# Side-chain replacements in a minibinder against YbeY

The target is endoribonuclease YbeY from Aster yellows witches'-broom phytoplasma.

Target sequence: MIIKIHNQTSFCIKPFKSLLIKMFLPIKEKKIMHLIFVTNEKIQELNSFYRQKNYPTDVLSFHNDLTFFAGLEDNSLGDVFISFPKAQEQAKTFKHSLEREIAFLAVHGFLHLKGYQHRTEEEFQIMLALQEKILQKVGLNLDKTK

Starting binder sequence: GFNFKKQVRAAEAFLKRQVKIKPQSKKAVEEYIEAVLEAPKLSEEEALKRMKEKQQKLQDLKKKRGYSESDKVIFRLLFKIFYKIYEVYLESQ

Folding the sequences together gives this model.
């Protein structure tokens, strides 16, 4: 799968680009995903507009639904927004690398674009299993700290 | 309470902070925002038709005006946000 990475923060994301491209390369998907790094303030505004929730989230996914938006770009699966500061905070809280956290959030956002949900415990466990399988392929296994 | 006009103006301000609107696109952006603001005064069918027409005009200009890939992502997102704001408005009626 081809991904396009955009940085809308002052943080350096260059160390993570190669890993993210490598992780998505073997995934069989013809459409492109856009991955956008943002601040807490920006993702909070997006969450407010789209979900009516007035707090920063770690990841937010926007499906490319063409049925309503005639003339939109056709080869996009959608857009995944990641708060870089939230990823830093969560990496510290969960006691694993920032690299692992960023990769986890990117895969999580991708699975949402593919239609996976986690409304129930069963759905949540299915998503976790898929995320871990993808992360394992690039050596980012979940440690016992889970 | 949901305030439609306030939400539309907030989304407009978000766009203007994220993307420098080219002079040649300024009128098309204004016309799109106005079509969204006027949507509650029209039938749903007519409102969506006008929003799509103004969106298409802006999309055509966006392709030709040298916007970055990052800017294009923001425009695509903004269209989804405005339709969501209108959808929430309709559900509140």

All structures and binding effects described here are predicted by computation, and none has been measured.

## Ala11 to Leu

The predicted effect of binder Ala11 to Leu on binding is neutral. Alanine, in helix 1, rests against target Phe49, and leucine does the same without reaching another partner. There appears to be room for a larger side chain but no reward for it, and the parent sequence is unchanged.

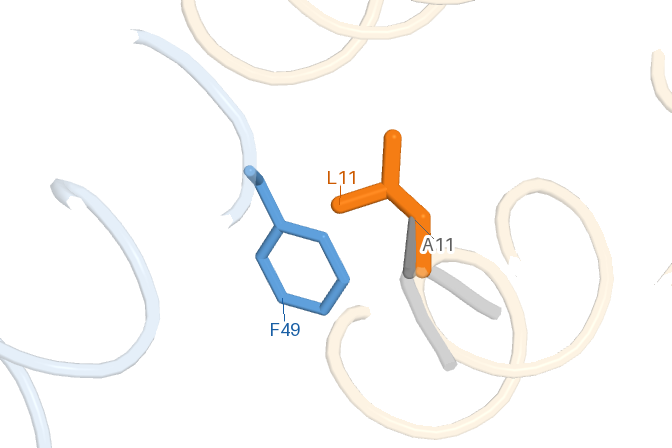
Ala11 to Leu beside target Phe49, with the old side chain in gray, the new one in orange and the target in blue. Only one of the repeated predictions is pictured each time, with dashes for its possible hydrogen bonds; the description keeps to bonds found in a majority of the models.

## Ser70 to Tyr

In the Ser70 to Tyr variant, modelled binding is much stronger than in the parent sequence. Serine, in helix 4, hydrogen-bonds to target Gln8, whereas tyrosine lies across target His6, Gln8 and Ile36. Binder Val73 also trades its contact with target His6 for one with Asp79. The ring probably helps by covering strand surface that serine is too small to reach. Tyr70 is carried forward.

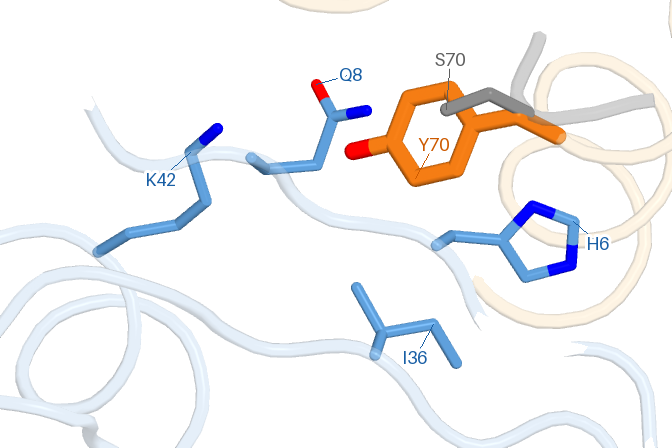
Ser70 to Tyr, with target His6, Gln8, Ile36 and Lys42.

## Val73 to Trp

It would seem that Val73 to Trp leaves predicted affinity far lower. Tryptophan keeps valine's contacts with target His34, Ile36 and Asp79, reaches Phe81 and hydrogen-bonds to Asp79. Despite further gains elsewhere, binder Arg76 loses its salt bridge to target Asp79, and binder Lys80 its hydrogen bond to the target His63 backbone. The bulky indole may disturb the seating of helix 4, and Val73 stays.

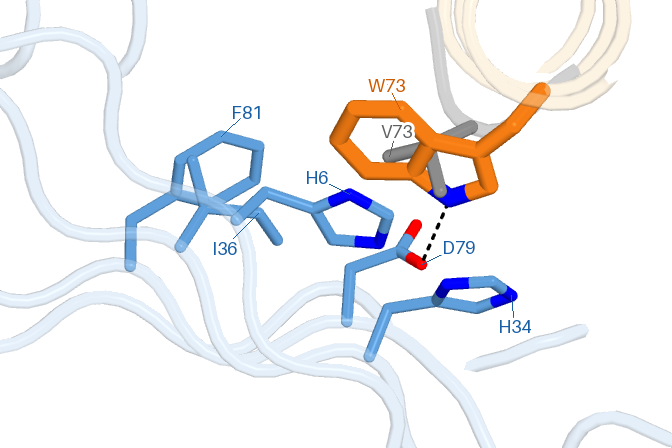
Val73 to Trp, with target His6, His34, Ile36, Asp79 and Phe81.

## Phe14 to Val

The computed effect of Phe14 to Val is strongly unfavorable. From helix 1, phenylalanine spans Lys42, Glu45, Leu46 and Phe49 on a target helix, while valine reaches only Phe49. The hydrogen bond from binder Gln18 to target Lys42 is among the other losses. Valine is probably too short to cover this patch, and Phe14 is retained.

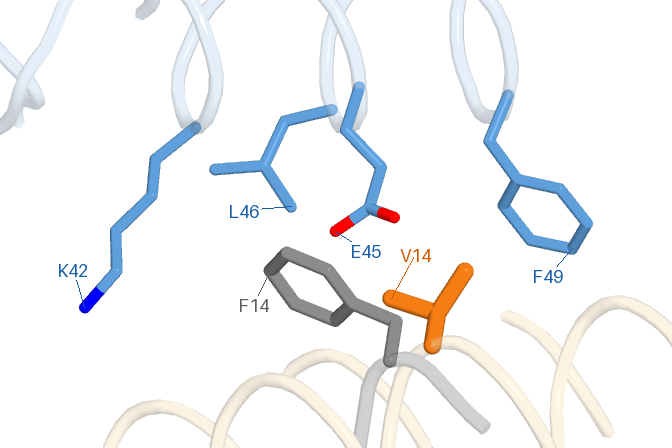
Phe14 to Val, with target Lys42, Glu45, Leu46 and Phe49.

## Ala10 to Ile

With Ala10 to Ile, the bond with the target is predicted to be much weaker than in the parent sequence. Either residue touches target Phe49, but with isoleucine the neighboring binder Ala11 no longer does. A side chain that branches next to the backbone may crowd this part of helix 1, although the contact change is small for so large an effect. Ala10 stays.

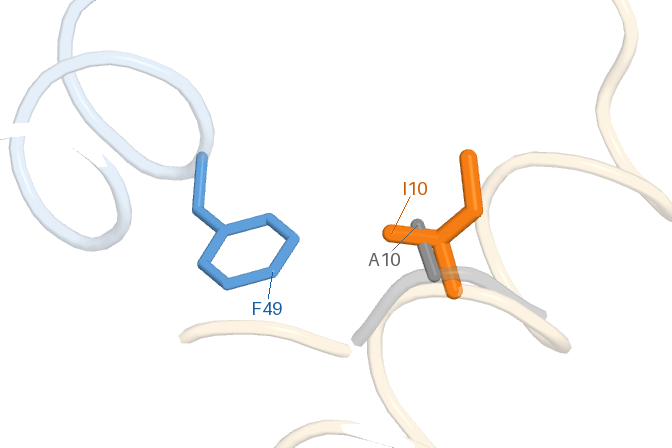
Ala10 to Ile, beside target Phe49.

## Lys63 to Asp and Glu69 to Trp

Together, Lys63 to Asp and Glu69 to Trp appear to leave computed affinity lower. Lys63, in helix 3, only grazes target Gly71, and aspartate puts a negative charge near target Glu73. In helix 4, tryptophan gives up glutamate's salt bridge to target Lys4 and lies against target His34 and Glu73. Charge repulsion, the lost bridge or both could outweigh a new salt bridge between binder Lys72 and target Glu73. Neither replacement is kept.

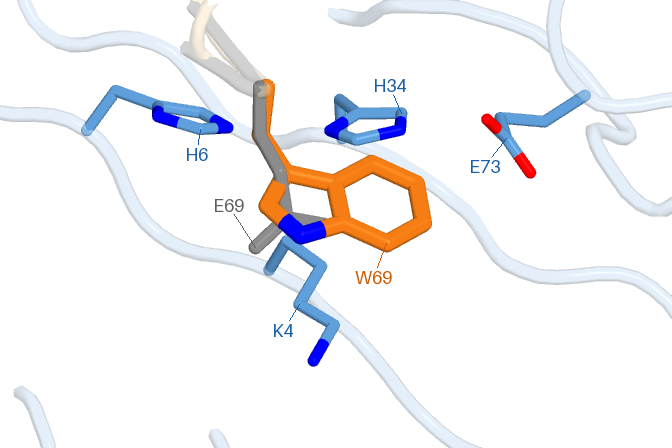
Glu69 to Trp, with target Lys4, His6, His34 and Glu73.

## Tyr83 to Leu

Tyr83 to Leu registers essentially no effect on predicted binding. In the parent sequence this helix 4 tyrosine has no lasting contact, while leucine meets Phe68 and Phe69 in a target loop. Nearby, binder Gln59 gains a hydrogen bond to that loop's backbone and binder Gln55 loses one. The changes seem to bring no net benefit, and Tyr83 remains.

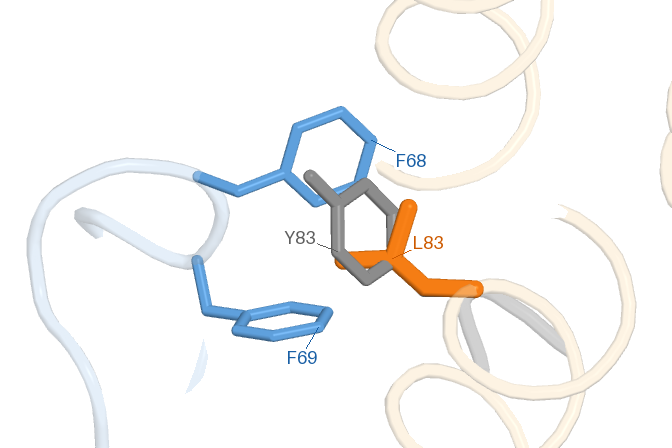
Tyr83 to Leu, with target Phe68 and Phe69.

## Lys52 to Arg and Lys80 to Gln

The variant with Lys52 to Arg and Lys80 to Gln is expected to bind about as strongly as the parent sequence. Arginine gives position 52 a contact with target Phe68. Gln80 preserves the packing against target Phe62 and Phe69 and the hydrogen bond to the His63 backbone, but drops the one to Phe62. Binder Glu69 also loses its salt bridge to target Lys4. Gains and losses may cancel, and the pair is set aside.

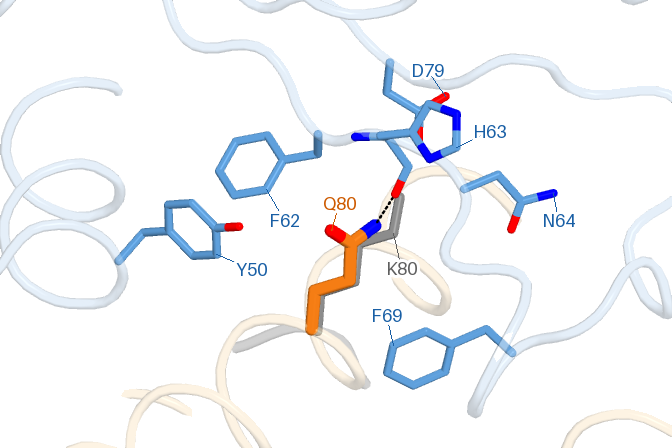
Lys80 to Gln, with target Tyr50, Phe62, His63, Asn64, Phe69 and Asp79.

## Lys52 to Glu

It would seem that Lys52 to Glu leaves modelled affinity where it was. Neither side chain engages the target consistently from helix 3, which probably explains why the charge reversal is tolerated. Binder Gln55 loses its hydrogen bond to the target Phe68 backbone at no evident cost. The parent sequence keeps Lys52.

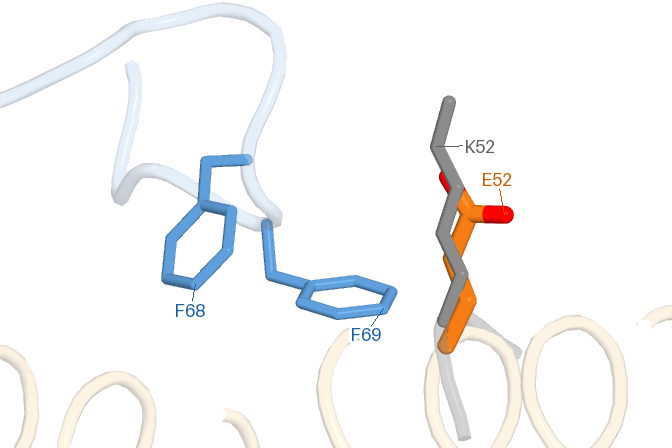
Lys52 to Glu, with target Phe68 and Phe69.

## Met51 to Tyr

For Met51 to Tyr, the computed effect on binding is negligible. Methionine in helix 3 has no stable partner on the target. Tyrosine reaches target Phe68, as does binder Leu48 in this variant, while binder Gln55 lets go of that residue's backbone. Extra packing on this loop again seems to be worth little, and Met51 stays.

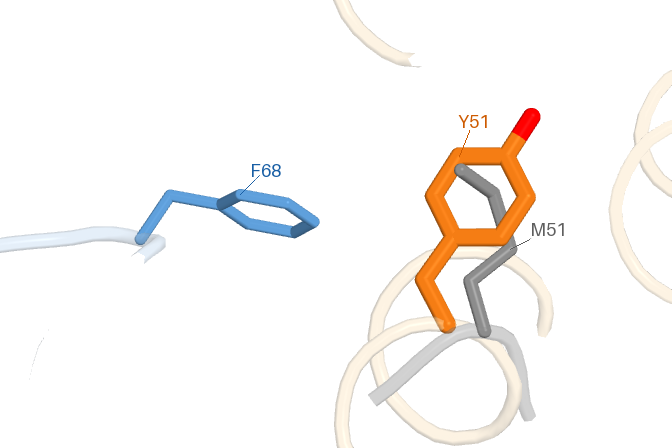
Met51 to Tyr, beside target Phe68.

## Gln59 to Ala

In the Gln59 to Ala variant, predicted binding is about as strong as in the parent sequence. Glutamine in helix 3 leans on target Leu72, and alanine maintains the contact with only a methyl group. This suggests that the amide contributes little. The replacement is not carried forward.

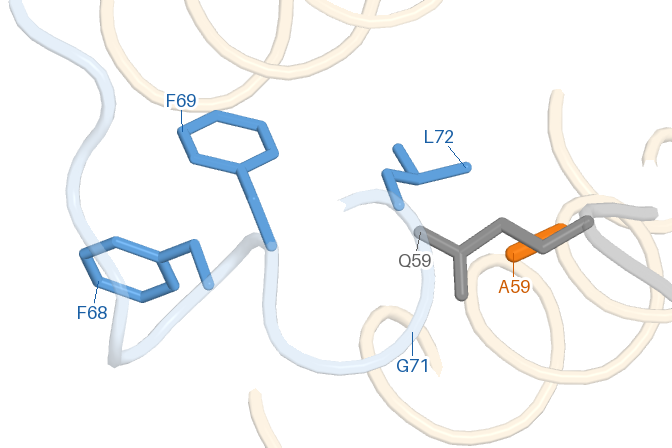
Gln59 to Ala, with target Phe68, Phe69, Gly71 and Leu72.

## Phe14 to Leu and Val73 to Leu

Phe14 to Leu combined with Val73 to Leu appears to leave predicted affinity far lower. In the parent sequence, Phe14 covers the target helix around Leu46, and Val73 sits against target His34, Ile36 and Asp79. The variant cannot be placed reliably on the target, so there are no new contacts to interpret and neither replacement can be blamed alone. Both are dropped.

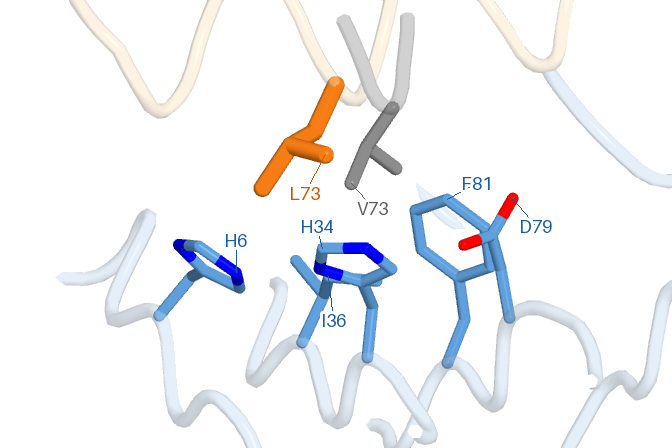
Val73 to Leu, with target His6, His34, Ile36, Asp79 and Phe81.

## Asn3 to Asp and Ile85 to Leu

The joint effect of Asn3 to Asp and Ile85 to Leu on modelled binding is favorable. Binder position 3, in a loop, makes no persistent contact either way. In helix 4, leucine reaches target Phe49 where isoleucine has no regular partner, though binder Gln55 loses its hydrogen bond to target Phe68. The added nonpolar packing is a plausible cause, but a contribution from Asp3 cannot be excluded. Both enter the parent sequence.

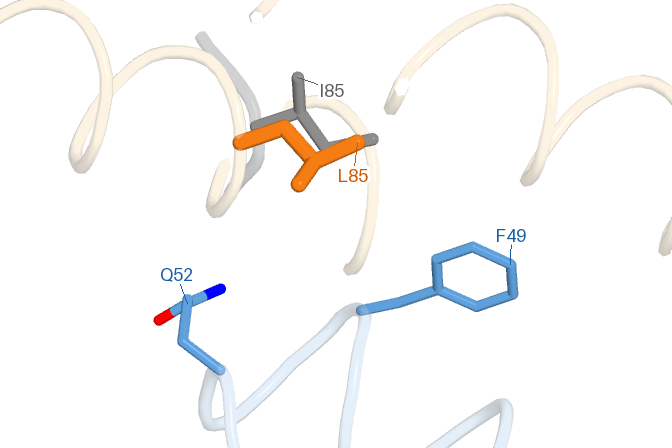
Ile85 to Leu, with target Phe49 and Gln52.

## Gln7 to Asn and Ile81 to Ala

With Gln7 to Asn and Ile81 to Ala, computed binding is much weaker than in the parent sequence. Asparagine loses glutamine's glancing contact with target Phe49. Ala81 still touches Phe49 and adds target Tyr50, but binder Ala10 leaves Phe49 and binder Val73 leaves target Ile36 and Phe81. Other new contacts suggest that the helices shift, perhaps to fill the space isoleucine vacates. The two effects cannot be separated, and neither replacement is kept.

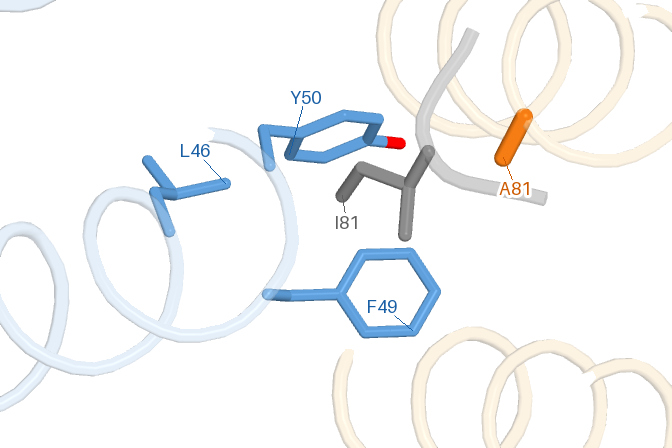
Ile81 to Ala, with target Leu46, Phe49 and Tyr50.

## Ala10 to Lys

It would seem that Ala10 to Lys leaves expected affinity unchanged. Lysine lies against target Phe49 as alanine does, and binder Ala11 keeps its own contact there. Set beside the isoleucine variant, this suggests that branching near the backbone matters more than length, since flexible lysine can bend away. Ala10 is retained.

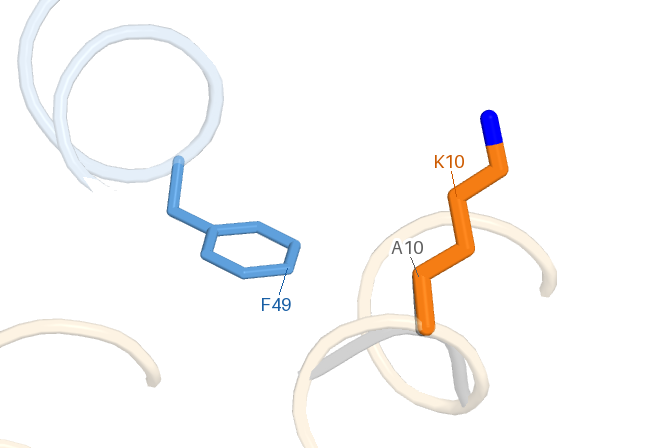
Ala10 to Lys, beside target Phe49.

## Phe14 to Asp

The predicted effect of Phe14 to Asp is strongly unfavorable. Aspartate forms a salt bridge with target Lys42, but gives up the ring's packing against target Glu45, Leu46 and Phe49 and brings a like charge close to Glu45. As with valine, lost nonpolar coverage is the likely cost, here compounded by repulsion. Phe14 stays.

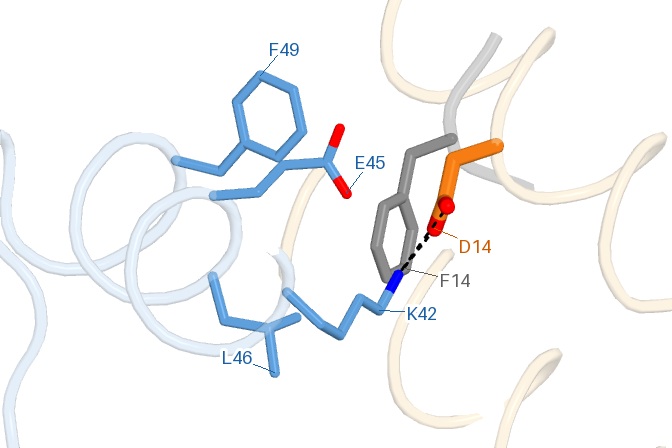
Phe14 to Asp, with target Lys42, Glu45, Leu46 and Phe49.

## Gln59 to Trp

In the Gln59 to Trp variant, the modelled bond with the target is about as strong as in the parent sequence. Glutamine now only brushes target Phe69 and Leu72. Tryptophan rests on target Leu72 and Asp74 and hydrogen-bonds to the Glu73 backbone. With alanine also neutral, size seems to matter little at this position, and Gln59 remains.

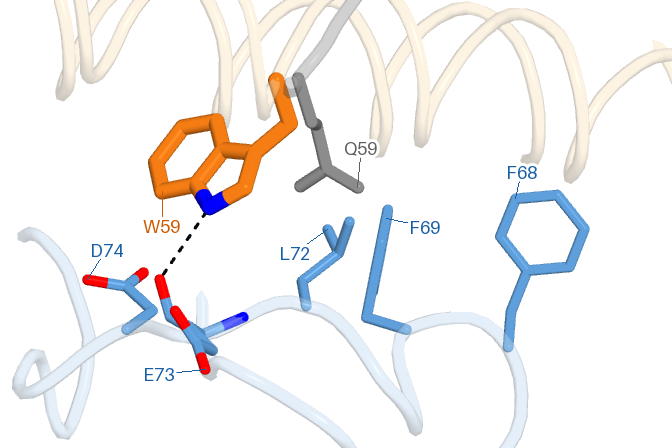
Gln59 to Trp, with target Phe68, Phe69, Leu72, Glu73 and Asp74.

## Leu77 to Thr

Leu77 to Thr appears to leave predicted affinity higher. Threonine, in helix 4, keeps leucine's contacts with target Phe62 and Phe81 but no longer reaches Leu46. New packing appears between binder Ile74 and target Phe81, binder Arg76 and target Asp79, and binder Gln18 and target Lys42. The smaller side chain may let its neighbors settle closer to the target. Thr77 is carried forward.

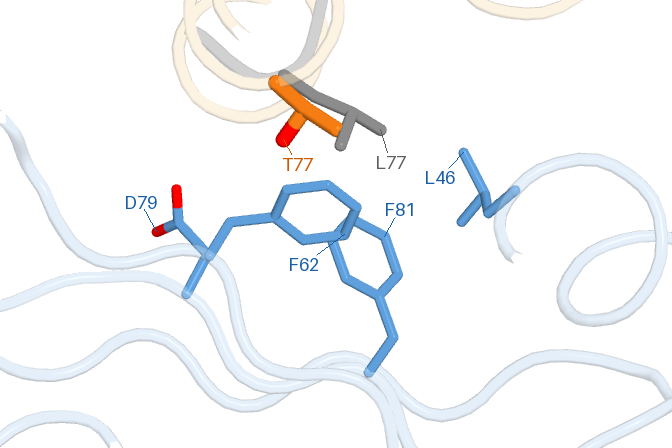
Leu77 to Thr, with target Leu46, Phe62, Asp79 and Phe81.

## Phe14 to Leu and Val73 to Asn

For Phe14 to Leu with Val73 to Asn, the computed effect is strongly unfavorable. The pair removes the ring that covers the target helix and puts a polar amide where valine meets target His34, Ile36, Asp79 and Phe81. No dependable bound arrangement emerges, so poorer packing at either site is only an inference. The parent sequence stands.

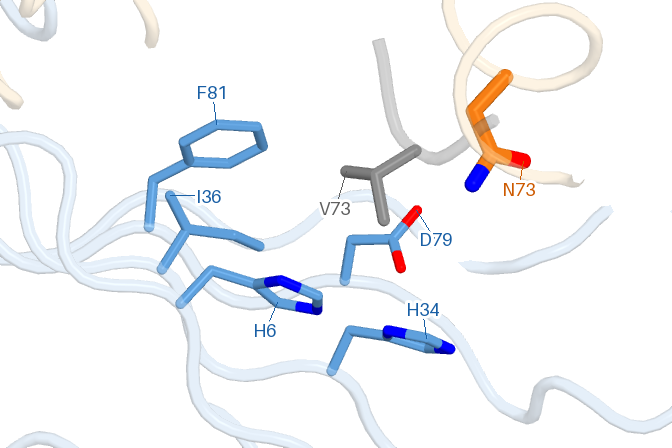
Val73 to Asn laid onto the pose of the parent sequence, with target His6, His34, Ile36, Asp79 and Phe81.

## The resulting design

The best design overall carries Asn3 to Asp, Ser70 to Tyr, Leu77 to Thr and Ile85 to Leu. It is predicted to bind far better than the starting sequence, and its interface is modelled with confidence.

Final binder sequence: GFDFKKQVRAAEAFLKRQVKIKPQSKKAVEEYIEAVLEAPKLSEEEALKRMKEKQQKLQDLKKKRGYSEYDKVIFRTLFKIFYKLYEVYLESQ

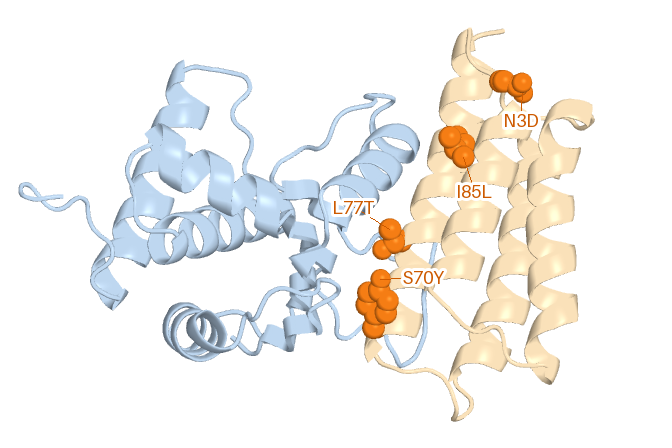
The whole final complex, with the target in pale blue, the binder in pale orange and side chains that differ from the start as orange spheres.

## What this target wants from a binder

The predictions favor close packing on two target surfaces: the helix bearing Leu46 and Phe49, and the strands bearing His6, His34, Ile36, Phe62 and Phe81. Against the helix, they favor aromatic Phe14 on the binder, with alanine sufficient at positions 10 and 11. Nonpolar Ile81 and Leu85 also seem to suit this surface, although the evidence for each comes from a paired replacement. Against the strands, they favor a tyrosine ring at binder position 70, compact valine at 73 and threonine over leucine at 77.

Polar contacts border this core in the final model. Binder Arg17, Glu69 and Arg76 pair with target Glu45, Lys4 and Asp79, respectively, and binder Lys80 hydrogen-bonds to the target backbone at Phe62 and His63. Added contacts from binder positions 51, 52, 59 and 83 to the target loop around Phe68 and Leu72 bring no predicted gain.

The predictions argue against a short or acidic side chain at binder position 14, branched isoleucine at 10 and bulky tryptophan at 73. They also disfavor exchanging Phe14 for leucine while altering Val73, shortening Gln7 and Ile81 together, and placing an acid near target Glu73 while giving up the salt bridge to target Lys4. Overall, they favor side chains that fit the two core surfaces while leaving their neighbors well seated.